A tyrosine near the N-terminus of the phage gp6-like head-tail connector protein marked the binding site, forming hydrogen bonds with three residues of the starting design, a 75-residue, three-helix minibinder. All structures and shifts in binding described here came from computation, not experiment.

Target sequence: MYESKAIVSIVDADYLRRYLRIDDDSEDAFLEELGRAATENLEHRLKRHVIARNSSDSEAVCTDKESVPAALRVWVGASVAFAYTNRESDSEKSFTSTPYFERLIDPWRAYK

Starting binder sequence: SDEEERLSVEFLRFVLNGLELLKEDNDDDFESILEAMRQIIEELKGSKNFEDELEEIEEELEEIERERRRRRRRQ

Folding the sequences together gives this model.
């Protein structure tokens, strides 16, 4: 399966710079990559897309970036901040490895 | 474990950054995040390893909440 389905990140470099208190844009491409990865992780945990991929994606949380619930944006921002701060560490431990961190996103989770 | 607890505390600090960015008109989302953080803090308080850090986070949450109340009263 090689269909490229682009991850629709719910954050952008401008938001992430403010979240991390970064003053310049020299790492924007890296921040965008982290945002896509964190959004993908979020979508796996929710079992649904956050931003609908098309008009047939009726189980998505919302239809555009402006409609993304703030709790999900904050969760993704925190995930990126963790990854950014620990990027030179060899630790693969995720801040979301325990059920405590899923409480922020539980209201948006699809049932299974 | 102490490492999972340290990661949890670090996560809470990053969520604080997100809360400060919420300028808020969206009280339901803000309150939902606050409630989740308070529950996590209470469960982590069962550990004696990070009491000072958790107390600091609670104080920051309370200040953010007070600042939001002042702003809402003007609106």
């Amino acid at each position: 399966m090689y269909e490229s389905k682009a991850i629709v990140s719910i954050v952008d470099a401008d938001y992430l710079r403010r979240y991390l208190r970064i003053d310049d844009d020299s790492e924007d491409a890296f921040l965008e990559e982290l945002g896509r990865a964190a959004t993908e992780n979020l979508e796996h945990r929710l079992k649904r897309h956050v931003i609908a991929r098309n008009s047939s994606d009726s189980e998505a949380v919302c239809t555009d970036k402006e409609s993304v619930p703030a709790a999900l944006r904050v969760w993704v921002g925190a995930s990126v901040a963790f990854a950014y701060t620990n990027r030179e560490s060899d630790s693969e431990k995720s801040f979301t490895s325990t059920p405590y961190f899923e409480r922020l996103i539980d209201p948006w989770r699809a049932y299974k | 474990s102490d490492e999972e607890e340290r990661l949890s505390v670090e996560f809470l600090r990053f969520v604080l950054n997100g809360l400060e960015l919420l300028k808020e008109d969206n009280d339901d989302d803000f309150e939902s995040i606050l409630e989740a953080m308070r529950q996590i803090i209470e469960e982590l308080k069962g550990s004696k390893n990070f009491e000072d850090e958790l107390e600091e986070i609670e104080e920051e949450l309370e200040e953010i909440e007070r600042e939001r109340r002042r702003r809402r009263r003007r609106q």

Each step modified the incumbent, the best design up to that point, and was compared with it.

Step 1 made E51->Q in helix 3, and predicted affinity was essentially unchanged. Neither side chain kept a stable contact with the target, and the starting design was retained.

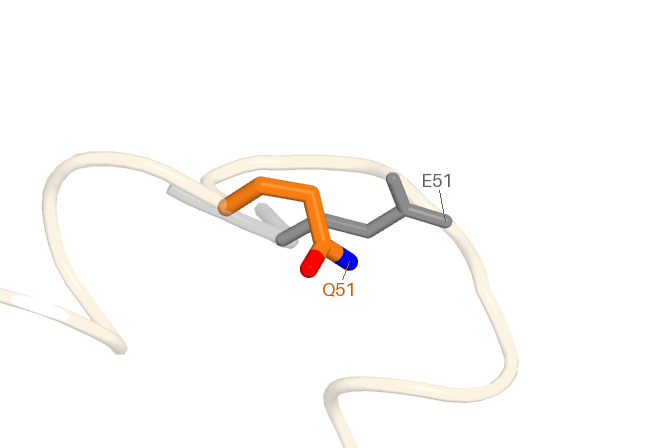
E51->Q is shown with the old side chain gray and the new one orange; target residues, blue in close-ups, are too distant to appear. Only one of the repeated predictions is pictured each time, with dashes for its possible hydrogen bonds; the text goes by what most predictions agree on, which may be fewer bonds.

Step 2 paired F14->L in helix 1 with L34->A in helix 2, and predicted affinity was higher. Like phenylalanine, L14 lay against target A78, A81 and F82 and bonded through its backbone to target Y19. Position 34 stayed off the interface. Leucine may fit this nonpolar patch better, but the contacts did not explain the gain. Both substitutions were carried forward.

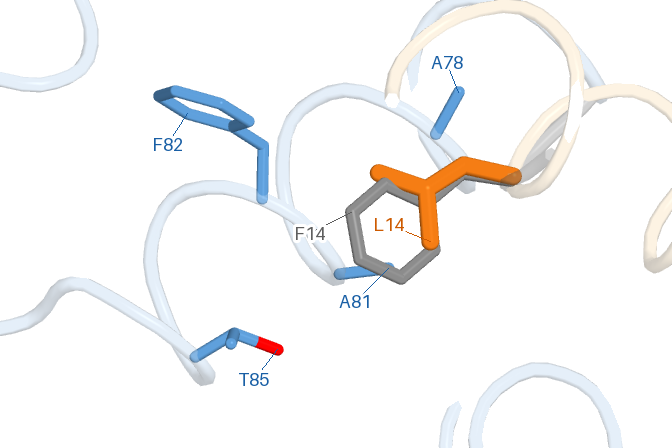
F14->L is shown beside target A78, A81, F82 and T85.

Step 3 combined E10->R, F11->L and L21->Q in helix 1 with E43->Q in helix 2, leaving the design far less likely to bind, by the model. R10 only grazed target F82, L11 exchanged target L104 for F82, and Q21 lost target Y15 and Y19. At position 43, a salt bridge to target R103 became a hydrogen bond. Any of these could have contributed, and the set was discarded.

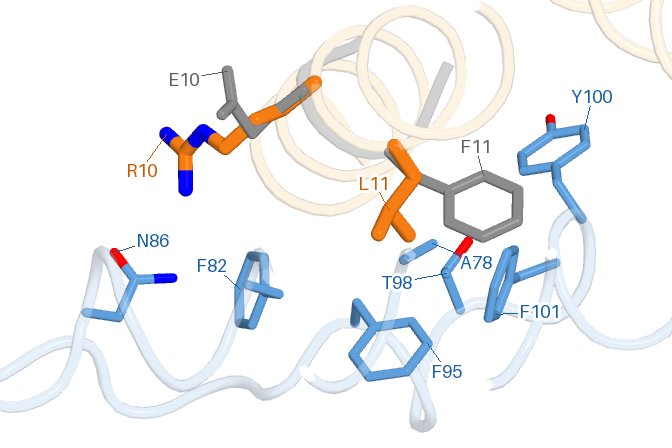
F11->L and E10->R appear with target F82, N86, F95 and F101.

In step 4, L21->E in helix 1 lowered predicted affinity and was dropped. Leucine had nestled against target Y15, R18 and Y19, whereas glutamate made only a salt bridge to R18. Binder L22 and D29 also lost contacts with target A70. The ion pair apparently did not repay the loss of packing on two aromatic rings.

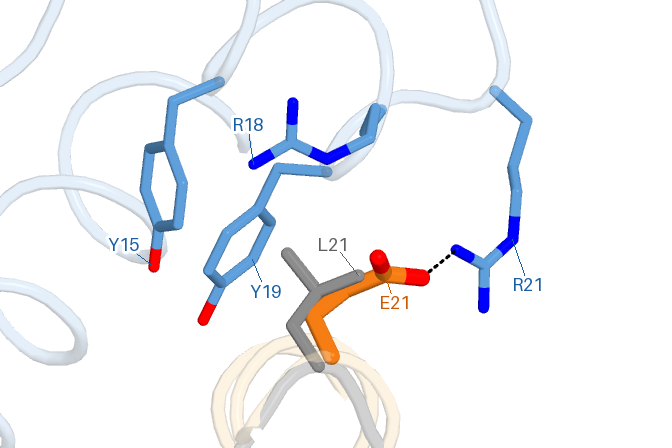
L21->E is drawn with target Y15, R18, Y19 and R21.

Step 5 introduced F11->N in helix 1, and predicted affinity was much higher. Phenylalanine had touched target F95, F101 and L104. Asparagine kept the first two and added a hydrogen bond to the F95 backbone. Binder E4 and L7 now reached target T98, and binder V15 reached F95. The small amide probably secured this target loop through a bond that neither a phenylalanine nor a leucine side chain can form. This design became the incumbent.

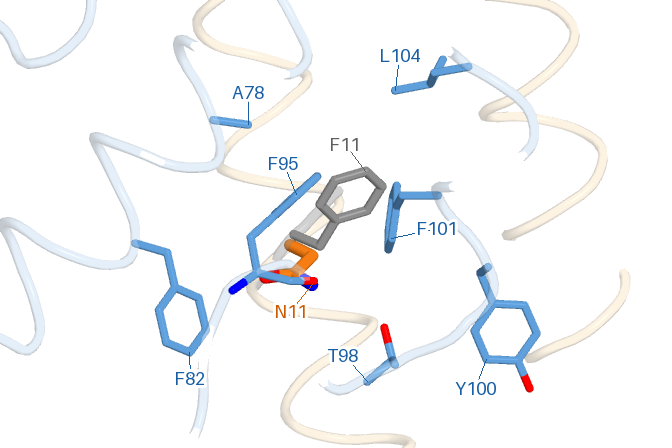
F11->N is shown among target F95, T98, F101 and L104.

Step 6 made L7->G and N11->F in helix 1 and D29->E and Q39->G in helix 2; the model rated binding less likely. G7 gave up leucine's packing on target F82, K93 and T98, and F11 lost the bond to the target F95 backbone. E29 added target P69, while position 39 remained marginal. The helix 1 losses were plausible causes, though none was isolated, and the incumbent stood.

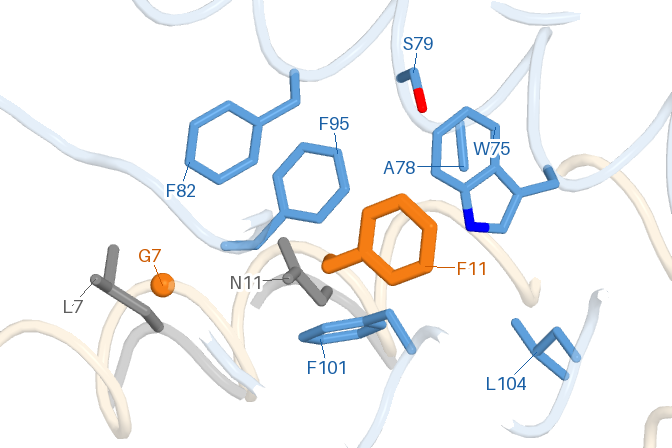
N11->F and L7->G appear with target A78, F82, F95 and F101.

In step 7, N17->L in helix 1 and Q39->G in helix 2 sharply lowered predicted affinity and were rejected. N17 had rested on target Y19, and Q39 had only brushed target R103. The variant could not be placed reliably, so no new contacts could explain the result. Glycine, which favors flexibility, may have weakened helix 2.

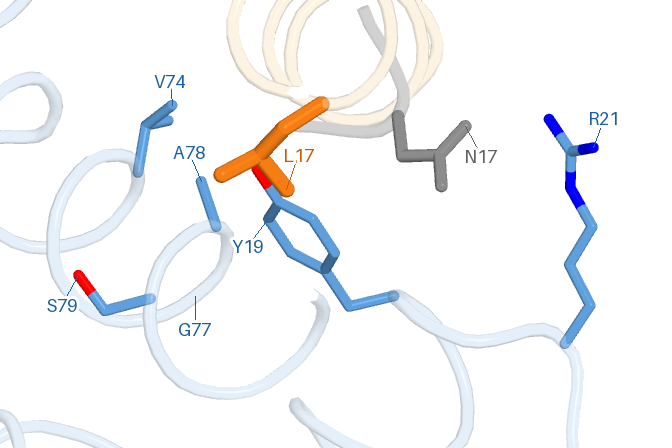
N17->L, with the variant laid onto the earlier design's pose, is shown near target Y19, R21 and A78.

Step 8 brought N17->M and L21->Y into helix 1 and Q39->E and E43->D into helix 2, and predicted affinity fell. M17 added target L20, E39 formed a salt bridge with target R103, and D43 preserved its predecessor's contacts. Binder Y21 hydrogen-bonded to target R18 and R21 but lost Y15, as glutamine and glutamate had there. That shared loss may have outweighed the added contacts. None of the four was kept.

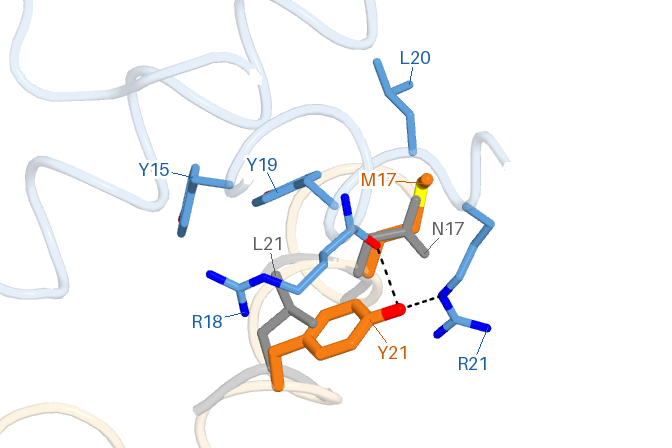
L21->Y and N17->M are drawn with target Y15, R18, Y19, L20 and R21.

With L44->V in helix 2, step 9 left the design about as likely to bind, by the model. Valine met target Y100 just as leucine had, suggesting that either aliphatic side chain sufficed. The incumbent kept L44.

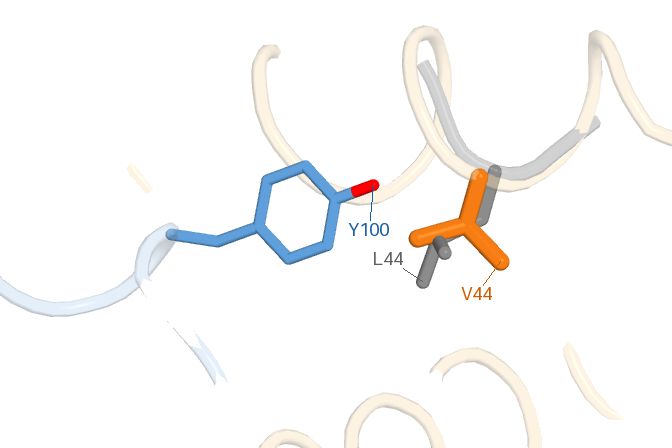
L44->V is shown next to target Y100.

Step 10 joined V15->W in helix 1 to D27->E in the following loop, and predicted affinity was much lower. Valine had contacted target F95 and F101; tryptophan left F95 and spread onto target V74, W75 and L104. Binder N11 lost its bond to the F95 backbone, and position 27 lost only faint contacts. The bulky indole may have disturbed the fit against the target loop, although it was not tested alone. The pair was set aside.

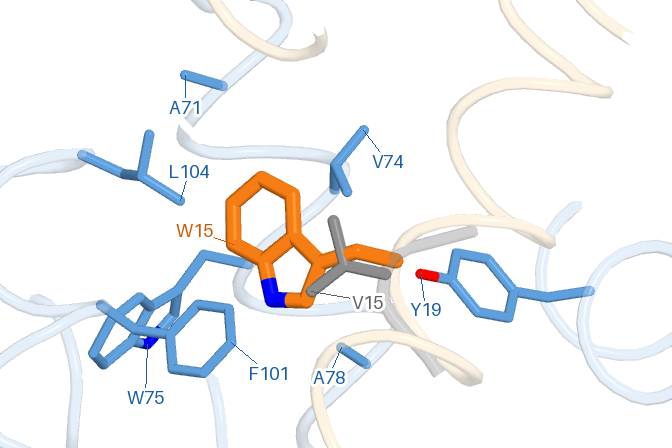
V15->W appears among target V74, W75, F101 and L104.

Step 11 tested G18->Y in helix 1, which the model found far less likely to bind. Glycine had bonded through its backbone to target Y19. Tyrosine instead leaned on target Y15, the binder shifted, and L7 and N11 lost contacts with target K93, T98 and the F95 backbone. This close approach seemingly left no room for a ring, and glycine stayed.

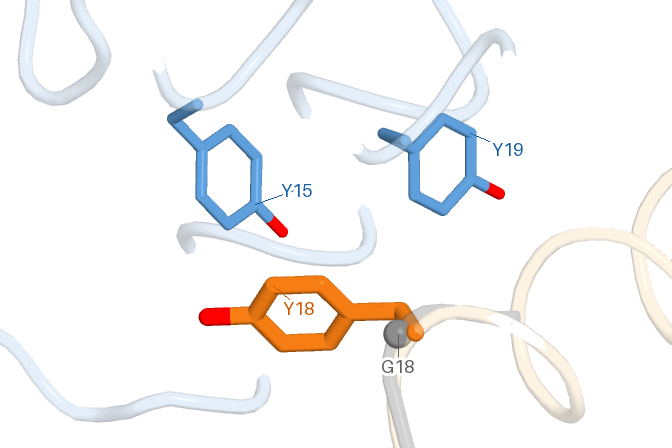
G18->Y is shown with target Y15 and Y19, the old binder laid onto the new pose.

In step 12, L12->N in helix 1 cut predicted affinity steeply and was not adopted. Leucine had packed against target F101, which asparagine scarcely reached, and binder L7, V15 and A36 each lost a contact. A nonpolar side chain here probably supported both the aromatic contact and the surrounding fit.

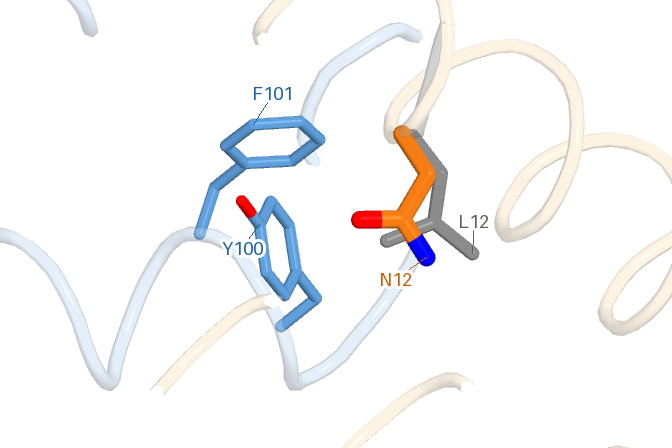
L12->N is drawn beside target Y100 and F101.

Step 13 made E10->Q in helix 1 and D29->E in helix 2, with no appreciable change in predicted affinity. Position 10 went from no stable contact to a glancing one with target F82. E29 reproduced aspartate's packing and backbone hydrogen bond at target A70, consistent with their shared carboxylate. The incumbent remained.

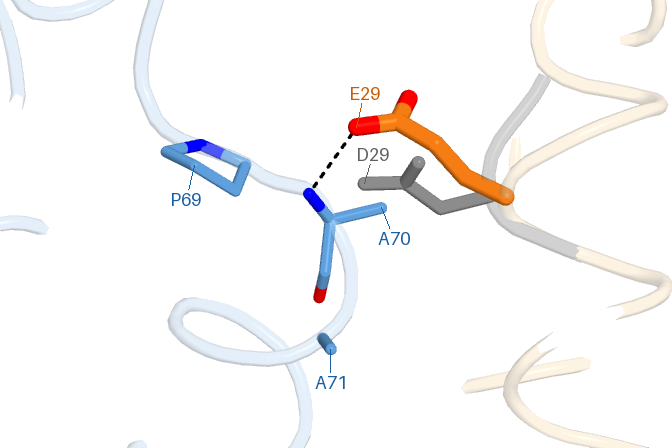
D29->E is shown with target P69, A70 and A71.

Step 14 combined N17->L and K23->V in helix 1, D29->E in helix 2 and E62->D in helix 3, making binding more likely, by the model. L17 stayed on target Y19, E29 extended from target A70 to P69, and positions 23 and 62 remained off the interface. Binder E20 and E24 gained salt bridges to target R21 and R18, respectively, while binder L22 replaced I33 on target V74. No single substitution could be credited, but L17 was evidently tolerable here, which cast more suspicion on Q39->G in step 7. All four were carried forward.

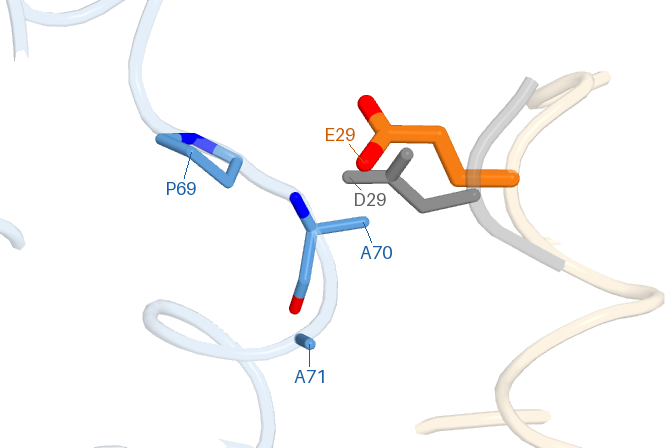
D29->E appears alongside target P69, A70 and A71.

Step 15 placed S8->E, E10->M and V15->L in helix 1 and E43->P in helix 2, and predicted affinity was far lower. The old residues had engaged target F82, N86, F95, Y100, F101 and R103, but the variant yielded no dependable bound structure. Helix disruption by proline was one possible cause. The set was abandoned.

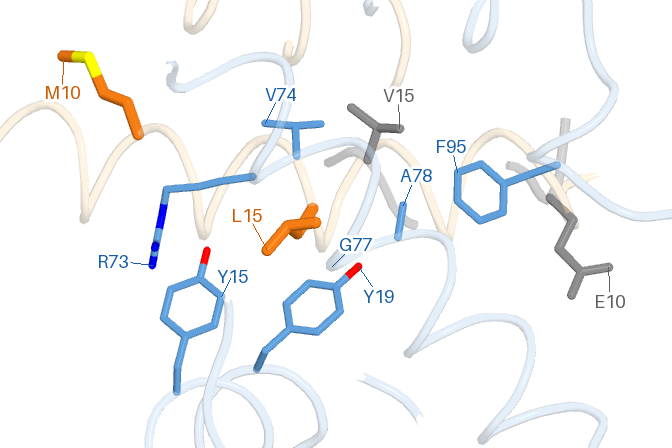
V15->L and E10->M are drawn with target Y19, V74, A78 and F95.

In step 16, L7->H in helix 1 lowered predicted affinity and was not retained. Histidine kept leucine's contacts with target F82, K93 and T98 and added a hydrogen bond to the target S94 backbone, while binder E4 lost target P99. These contacts did not clearly account for the decline.

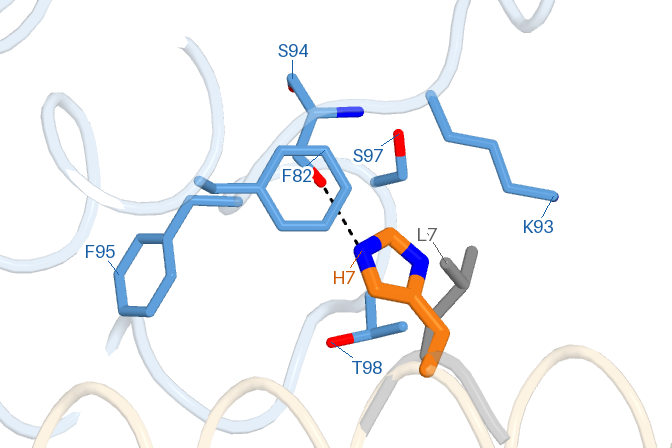
L7->H is shown among target F82, K93, S94 and T98.

The best design came from step 14 and had much higher predicted affinity than the start, with a confidently modelled interface. It carried F11->N, F14->L, N17->L, K23->V, D29->E, L34->A and E62->D.

Final binder sequence: SDEEERLSVENLRLVLLGLELLVEDNDDEFESIAEAMRQIIEELKGSKNFEDELEEIEEELDEIERERRRRRRRQ

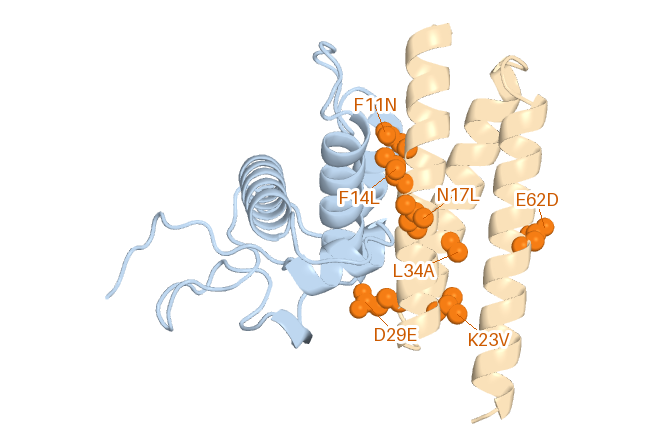
The final complex is shown with the target pale blue, the binder pale orange and side chains that differ from the start as orange spheres.

Overall, the predictions favored an interface carried mainly by binder helix 1. Its best-supported features were asparagine at 11 to bond with the target F95 backbone, glycine at 18 beside target Y19, and leucines at 7, 12 and 21 against target F82, F101 and the Y15/Y19 pair, respectively. Evidence was less direct for modest aliphatic side chains at 14, 15 and 17, and for acidic ones at 20, 24, 29 and 43 facing target R21, R18, the A70 backbone and R103. Position 44 accepted leucine or valine against target Y100. The predictions disfavored a bulky ring at 18 and polar replacements for leucines 7, 12 and 21, even when these added a bond. Less certainly, they also disfavored bulk at 15 and new glycine or proline within the helices.